Side-chain swaps in a nanobody designed against FliS

The starting design was a 120-residue nanobody modelled against the helices of FliS, a flagellar secretion chaperone from Pseudomonadota.

Target sequence: MLGYAKSSNLAAYQSAAAHGGVAASDPHRLIVMLLDGALERIATARGCMQRNETAEKARLINRAMSIVGELRNSLDLRNGGQIAANLAELYDYMCRRLLLATTENKVEMLDEVSTLLHEIRSAWLAIAPEGRGR

Starting design: QLQLVESGGGLVQAGGSMRLSCAASGTILTYYMGWHRQAPGKQRELVARIMGDKTDYDDSVKGRFTISRDNTKNTVYLQMNSLKVEDTAVYYCAAGSVFLPSPSGEWDYWGQGTQVTVSS

Predicted complex (target, then binder):
């Protein structure tokens, strides 16, 4: 595991995903869904920012920040070692950059966060749900 | 493979200032970046480190040196102020993976180094 643990926030997302027809008992899949949810909202917000759709941009970025907060809150900081600590710092950084992107109306800051989420997603997908070699 | 190229070193008078640059061949966002130095006859030592917007410094340079980065240029800087003769060293840029920290070494990629000489 990349330092993730069960939390009440993950259970809430599992509940919502089960309502939407997805079996949410797989923590690995739930993390991928959270990453994809944040990426989708940032991509849509990027378009809104370029079209000066300020209200919709803010709504999407606020939702993306909430999802990143859920990813951060799902980390096992007690037992996840340096990887969990590093991810927590990166998620905190992403939220600060998303907020700054909104207030300064700068697409490059959204692109930075998207790049980080894609890198994390790639690392997460490279690890089998059962954990190869463990 | 992340390649790191330092520049900006040279000769400077004590009390002076100098800025080092480290250009990376790819994104630095998922790496912790650091400046190390090696003075003649001494072991290489970490001077400053940055990950995201968080920085750490060796006690000997706190208040005088500032590490920073420009993510759009994939470049890390070391601003060195109030330079002392003791700061004379070869300065190396290094990068370590956030996701796969090595137990035997935390820095995966190294530059070739740039000489900084502080004259009295």

All structures here were predicted by computer, and each outcome was calculated from the modelled interface rather than measured. Residues are numbered sequentially along each chain, not by an antibody scheme.

All three binding loops (CDRs) met the target. In CDR1, Leu29 lay against FliS Glu112, Thr115 and Leu116, and Thr30 against FliS Glu119. In CDR2, Met51 touched the target's Asn86 and Glu89, Lys54 also reached Glu89, and Asp53 rested on target Tyr93 while forming a salt bridge with target Arg96. Framework residue Asn71 hydrogen-bonded to FliS Tyr93 and Glu112. In CDR3, Val98 met the target's Asn86 and Leu90, Phe99 its Leu87, Ile120 and Ala123, and Pro101 its Ile83.

Each variant carried one swap and was compared with the working design, meaning the best design up to that point.

1. Leu29Asn, in CDR1, made predicted binding weaker. Leucine had covered target Glu112, Thr115 and Leu116, whereas the asparagine variant could not be placed reliably on FliS. A polar amide is probably a poor substitute for a hydrocarbon side chain beside Leu116. The working design kept Leu29.

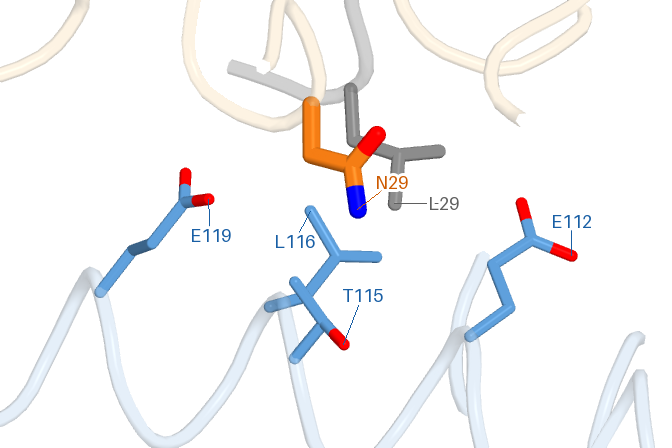
Leu29Asn is shown with the old side chain in gray, the new one in orange, and target Glu112, Thr115, Leu116 and Glu119 in blue. Throughout, dashed lines are the polar contacts of just the one model drawn; the text follows the consensus of the predictions, so the two can differ.

2. Met51Gln, in CDR2, was predicted to be damaging. Methionine had lain against FliS Asn86 and Glu89, and with glutamine the model settled on no dependable arrangement. The two side chains are similar in length, so the likely loss was methionine's nonpolar character, which can suit even the carbon portions of polar neighbours. Met51 stayed.

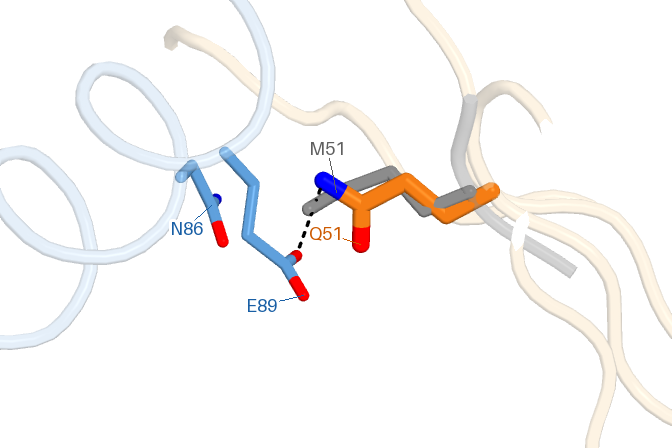
Met51Gln is drawn beside target Asn86 and Glu89.

3. With Phe99Arg, in CDR3, predicted binding was weaker. The phenyl ring had occupied a hydrophobic patch formed by target Leu87, Ile120 and Ala123. The variant's position was too uncertain to assign contacts, but burying a charge on such a surface would be expected to carry a cost. The swap was dropped.

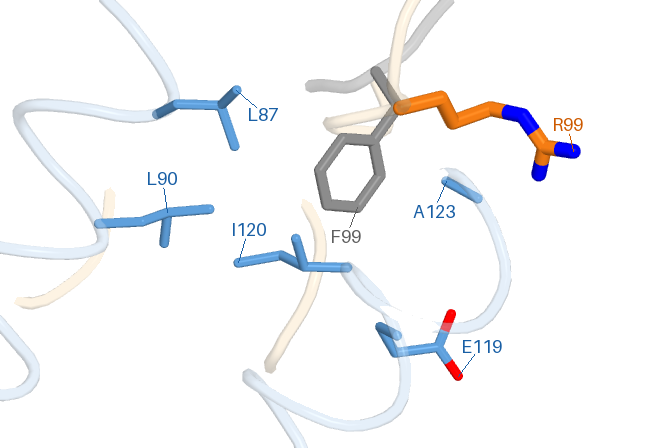
Phe99Arg appears with target Leu87, Leu90, Glu119, Ile120 and Ala123.

4. Asp53Glu, in CDR2, weakened predicted binding. Aspartate had paired with target Arg96 while leaning on target Tyr93, and glutamate yielded no trustworthy complex. Since the charge was unchanged, the extra methylene may have carried the carboxylate out of a position that suited both partners. Asp53 was retained.

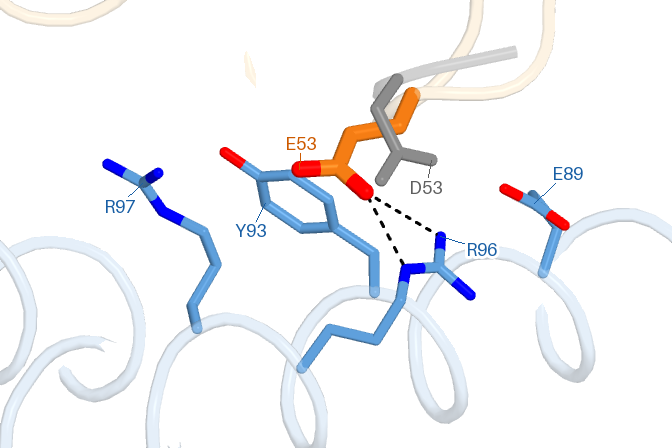
Asp53Glu is shown near target Glu89, Tyr93, Arg96 and Arg97.

5. Val98Trp, in CDR3, was predicted to be tolerated, with little change either way. Tryptophan preserved the backbone hydrogen bond to target Asn86 and the contact with target Leu90. It gave up valine's packing against Asn86, while binder Phe99 gained contact with Leu90, and these changes may have offset each other. The working design kept valine.

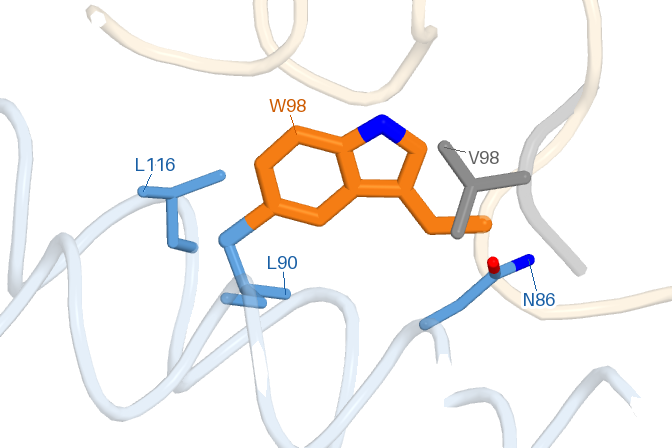
Val98Trp is drawn with target Asn86, Leu90 and Leu116.

6. Lys54Asp, in CDR2, was predicted to be damaging. Lysine had lain alongside target Glu89, and after the swap the nanobody had no well-defined placement. A short acid in place of a long, positive side chain would plausibly both lose that contact and repel the glutamate. Lys54 remained.

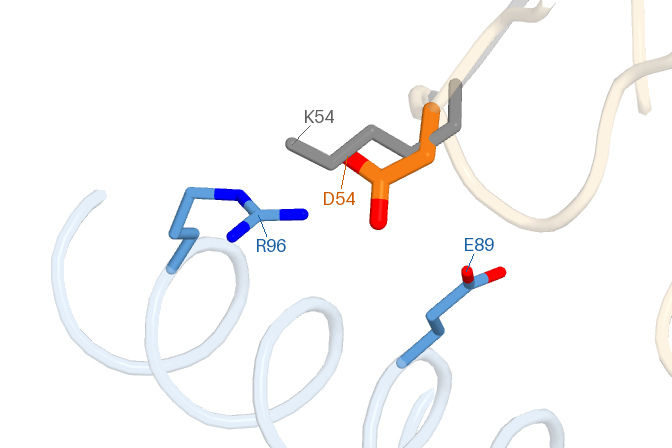
Lys54Asp appears beside target Glu89 and Arg96.

7. Leu100Ser, in CDR3, made predicted binding stronger. Neither leucine nor serine touched FliS consistently. Elsewhere, binder Met51 lost its contact with target Asn86, and binder Phe99 its contact with target Leu87, so the contacts do not explain the gain. Serine may simply suit the loop or the surrounding water better. This variant became the working design.

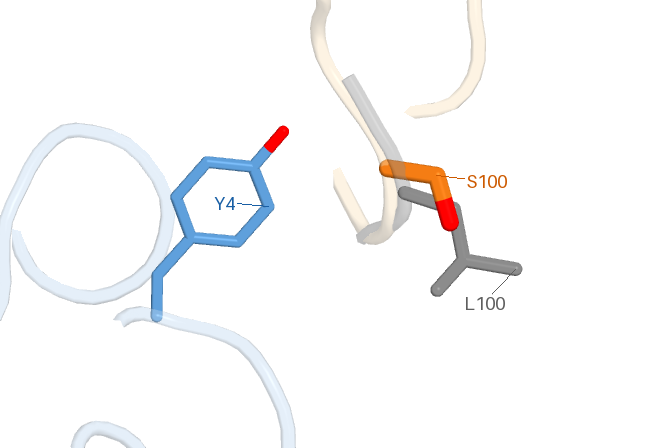
Leu100Ser is shown with target Tyr4.

8. Met51Asp, in CDR2, left predicted binding far weaker. In the working design methionine rested against target Glu89, but the aspartate variant could not be positioned with any certainty. Like glutamine, aspartate removed nonpolar surface, and its negative charge near Glu89 probably added a further penalty. The swap was discarded.

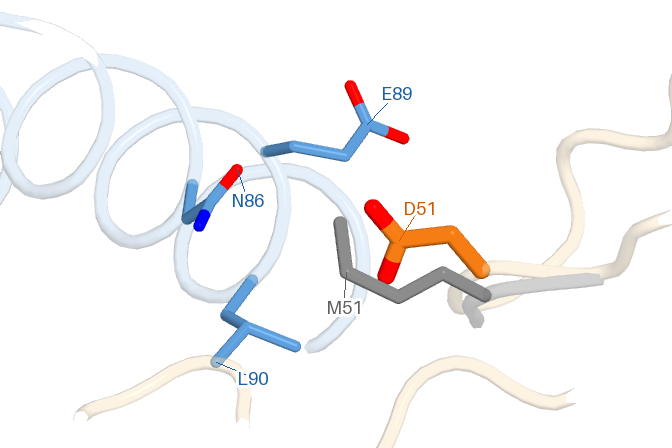
The Met51Asp variant is laid onto the earlier design's pose, with target Asn86, Glu89 and Leu90 drawn.

9. Gly52Arg, in CDR2, was predicted to be damaging. Glycine had only grazed target Tyr93, whereas arginine formed a salt bridge with target Glu89 and lay against the target's Leu90 and Tyr93. These added contacts do not account for the result. Fitting a long, charged side chain into the space left by glycine may have cost more than they returned, and the swap was not carried forward.

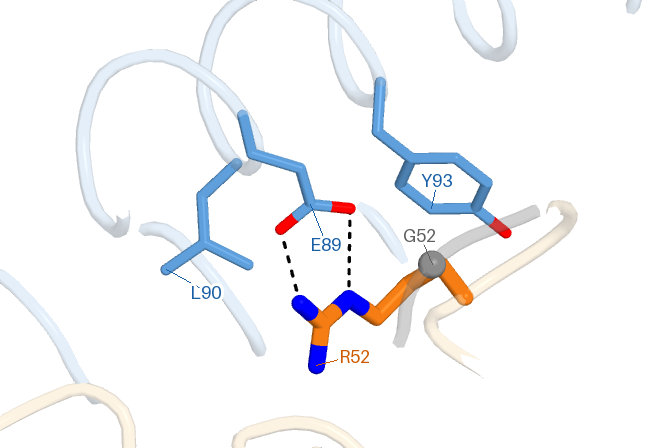
Gly52Arg is drawn among target Glu89, Leu90 and Tyr93.

10. Phe99Ile, in CDR3, left predicted binding about the same. In the working design the ring touched target Glu119, Ile120 and Ala123, and isoleucine reached the same residues. Taken with the arginine variant, this suggested that the site needed a hydrophobic group but not necessarily an aromatic one. Phe99 stayed in place.

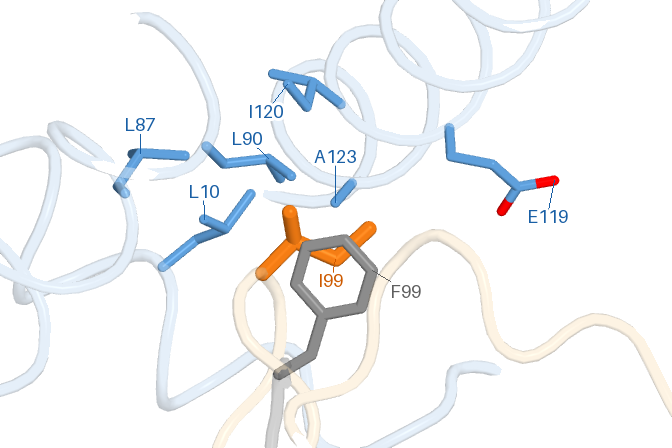
Phe99Ile appears with target Leu10, Leu87, Leu90, Glu119, Ile120 and Ala123.

11. Tyr32His, in CDR1, was predicted to be advantageous. Tyrosine had both hydrogen-bonded to target Asn86 and pressed against it, while histidine kept only the hydrogen bond. The smaller ring perhaps supplied that bond with less crowding around Asn86, which also engaged the backbone of binder Val98. His32 joined Ser100 in the working design.

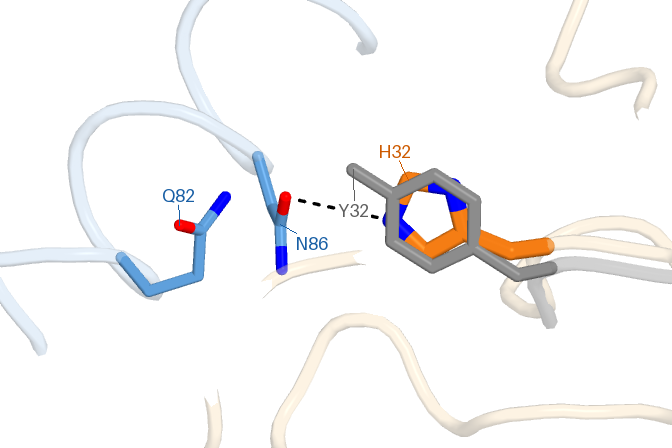
Tyr32His is shown beside target Gln82 and Asn86.

12. With Val98Tyr, in CDR3, predicted binding was far weaker. Tyrosine retained valine's backbone hydrogen bond to target Asn86 and its contacts with Asn86 and Leu90. However, binder His32 lost its hydrogen bond to Asn86, and binder Phe99 exchanged target Ala123 for Leu90 and Glu119. Size alone is an unlikely cause, because the larger tryptophan had been tolerated before His32 and Ser100 were present. The harm more plausibly came from disturbing neighbours in this newer setting. Val98 was kept.

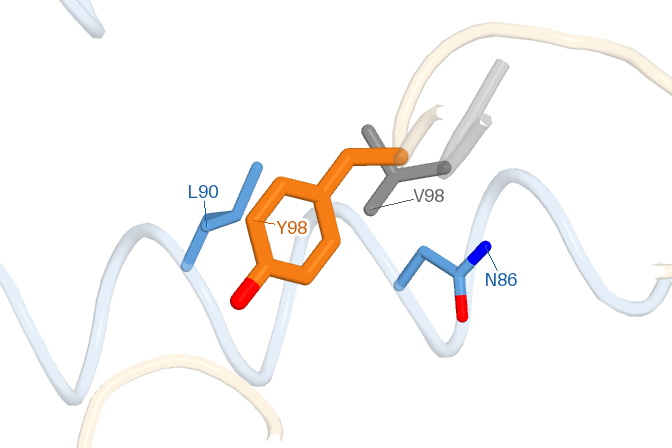
Val98Tyr is drawn next to target Asn86 and Leu90.

13. Gly52Ala, in CDR2, gave stronger predicted binding. The added methyl group turned a glancing touch on target Tyr93 into real packing, and binder Met51 gained contact with target Leu90. Given the result with arginine, the site seemed to offer a small space that alanine could fill without strain. Ala52 was carried into the working design.

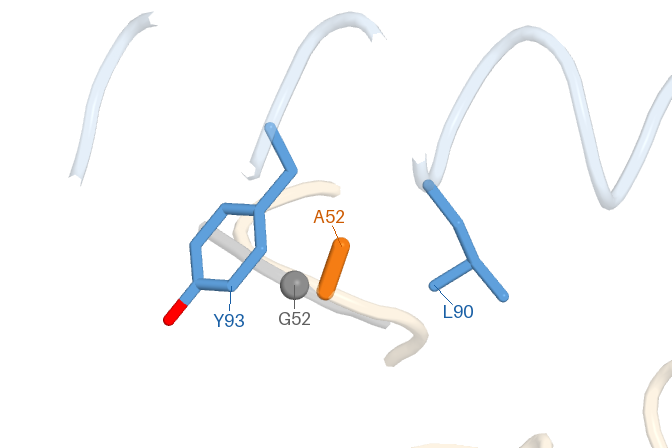
Gly52Ala appears with target Leu90 and Tyr93.

14. Pro101Arg, in CDR3, was predicted to be tolerated, bringing no clear gain or loss. Both residues lay against target Ile83. The hydrocarbon stem of arginine may have stood in for the proline ring, which would imply that proline's rigidity was not essential here. The working design kept Pro101.

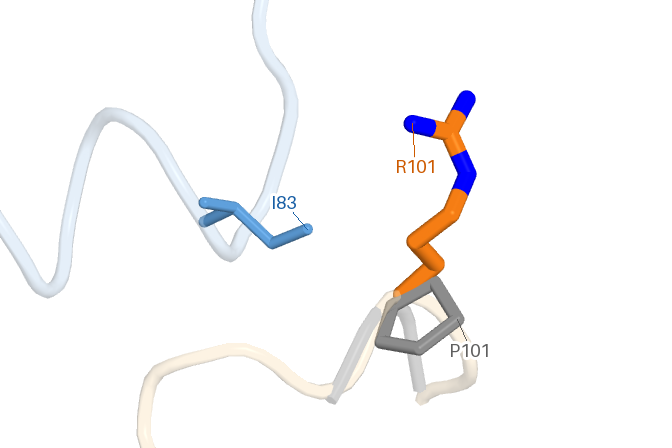
Pro101Arg is shown beside target Ile83.

15. After Pro103Thr, in CDR3, predicted binding was essentially unchanged. Proline had just brushed target Gln82, and threonine made no lasting contact with FliS. This position probably lay too near the edge of the interface to contribute much. The swap was not adopted.

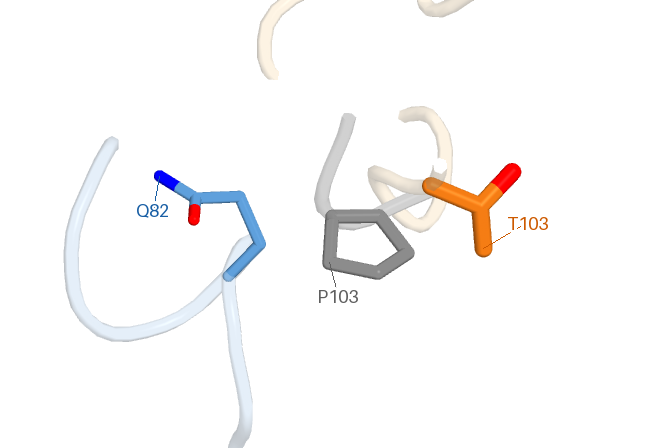
Pro103Thr is drawn with target Gln82.

16. Val98Leu, in CDR3, was predicted to be damaging. Like valine, leucine made the backbone hydrogen bond to target Asn86 and touched Asn86 and Leu90, and binder Phe99 even gained contacts with target Leu87 and Leu90. Yet the hydrogen bond from binder His32 to Asn86 disappeared, as it had with tyrosine, making that loss a plausible common cause. Valine remained.

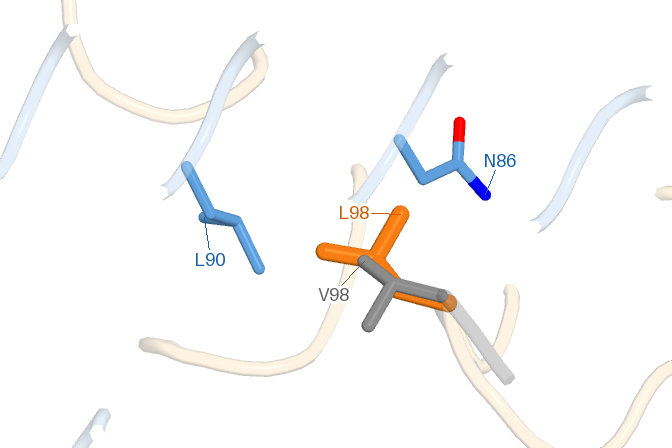
Val98Leu appears alongside target Asn86 and Leu90.

The best design overall was variant 13, which combined Tyr32His, Gly52Ala and Leu100Ser. Its predicted binding was far stronger than that of the starting design, and its interface was modelled with confidence.

Final design: QLQLVESGGGLVQAGGSMRLSCAASGTILTYHMGWHRQAPGKQRELVARIMADKTDYDDSVKGRFTISRDNTKNTVYLQMNSLKVEDTAVYYCAAGSVFSPSPSGEWDYWGQGTQVTVSS

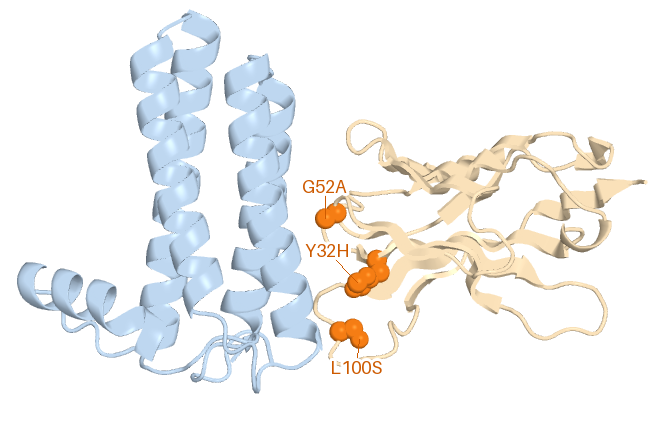
The whole final complex is shown with the target in pale blue, the binder in pale orange, and the side chains changed by Tyr32His, Gly52Ala and Leu100Ser as orange spheres.

On this face of FliS, the predictions favored nonpolar side chains at the binder's main packing positions. In the final model Leu29 covered target Glu112, Thr115 and Leu116, Met51 lay across target Asn86, Glu89 and Leu90, and Phe99 met target Leu2, Ile120 and Ala123. Isoleucine served about equally well at position 99, but every polar or charged replacement tried at these positions weakened predicted binding.

Around target Glu89, Tyr93 and Arg96, both length and charge appeared to matter. The predictions favored a small alanine at binder position 52, the short acid Asp53 paired with Arg96 despite its closeness to Glu89, and Lys54 beside Glu89. They argued against an acid at 51 or 54, arginine at 52 and a longer acid at 53.

At target Asn86, the favored arrangement combined hydrogen bonds from binder His32 and the backbone of Val98, and once His32 was present, valine did better than leucine or tyrosine. Further along CDR3, serine was preferred to leucine at 100, while 101 and 103 accepted the swaps tried. Overall, the predictions favored compact side chains that preserved the existing hydrogen bonds and hydrophobic contacts over larger ones that merely touched more of the target.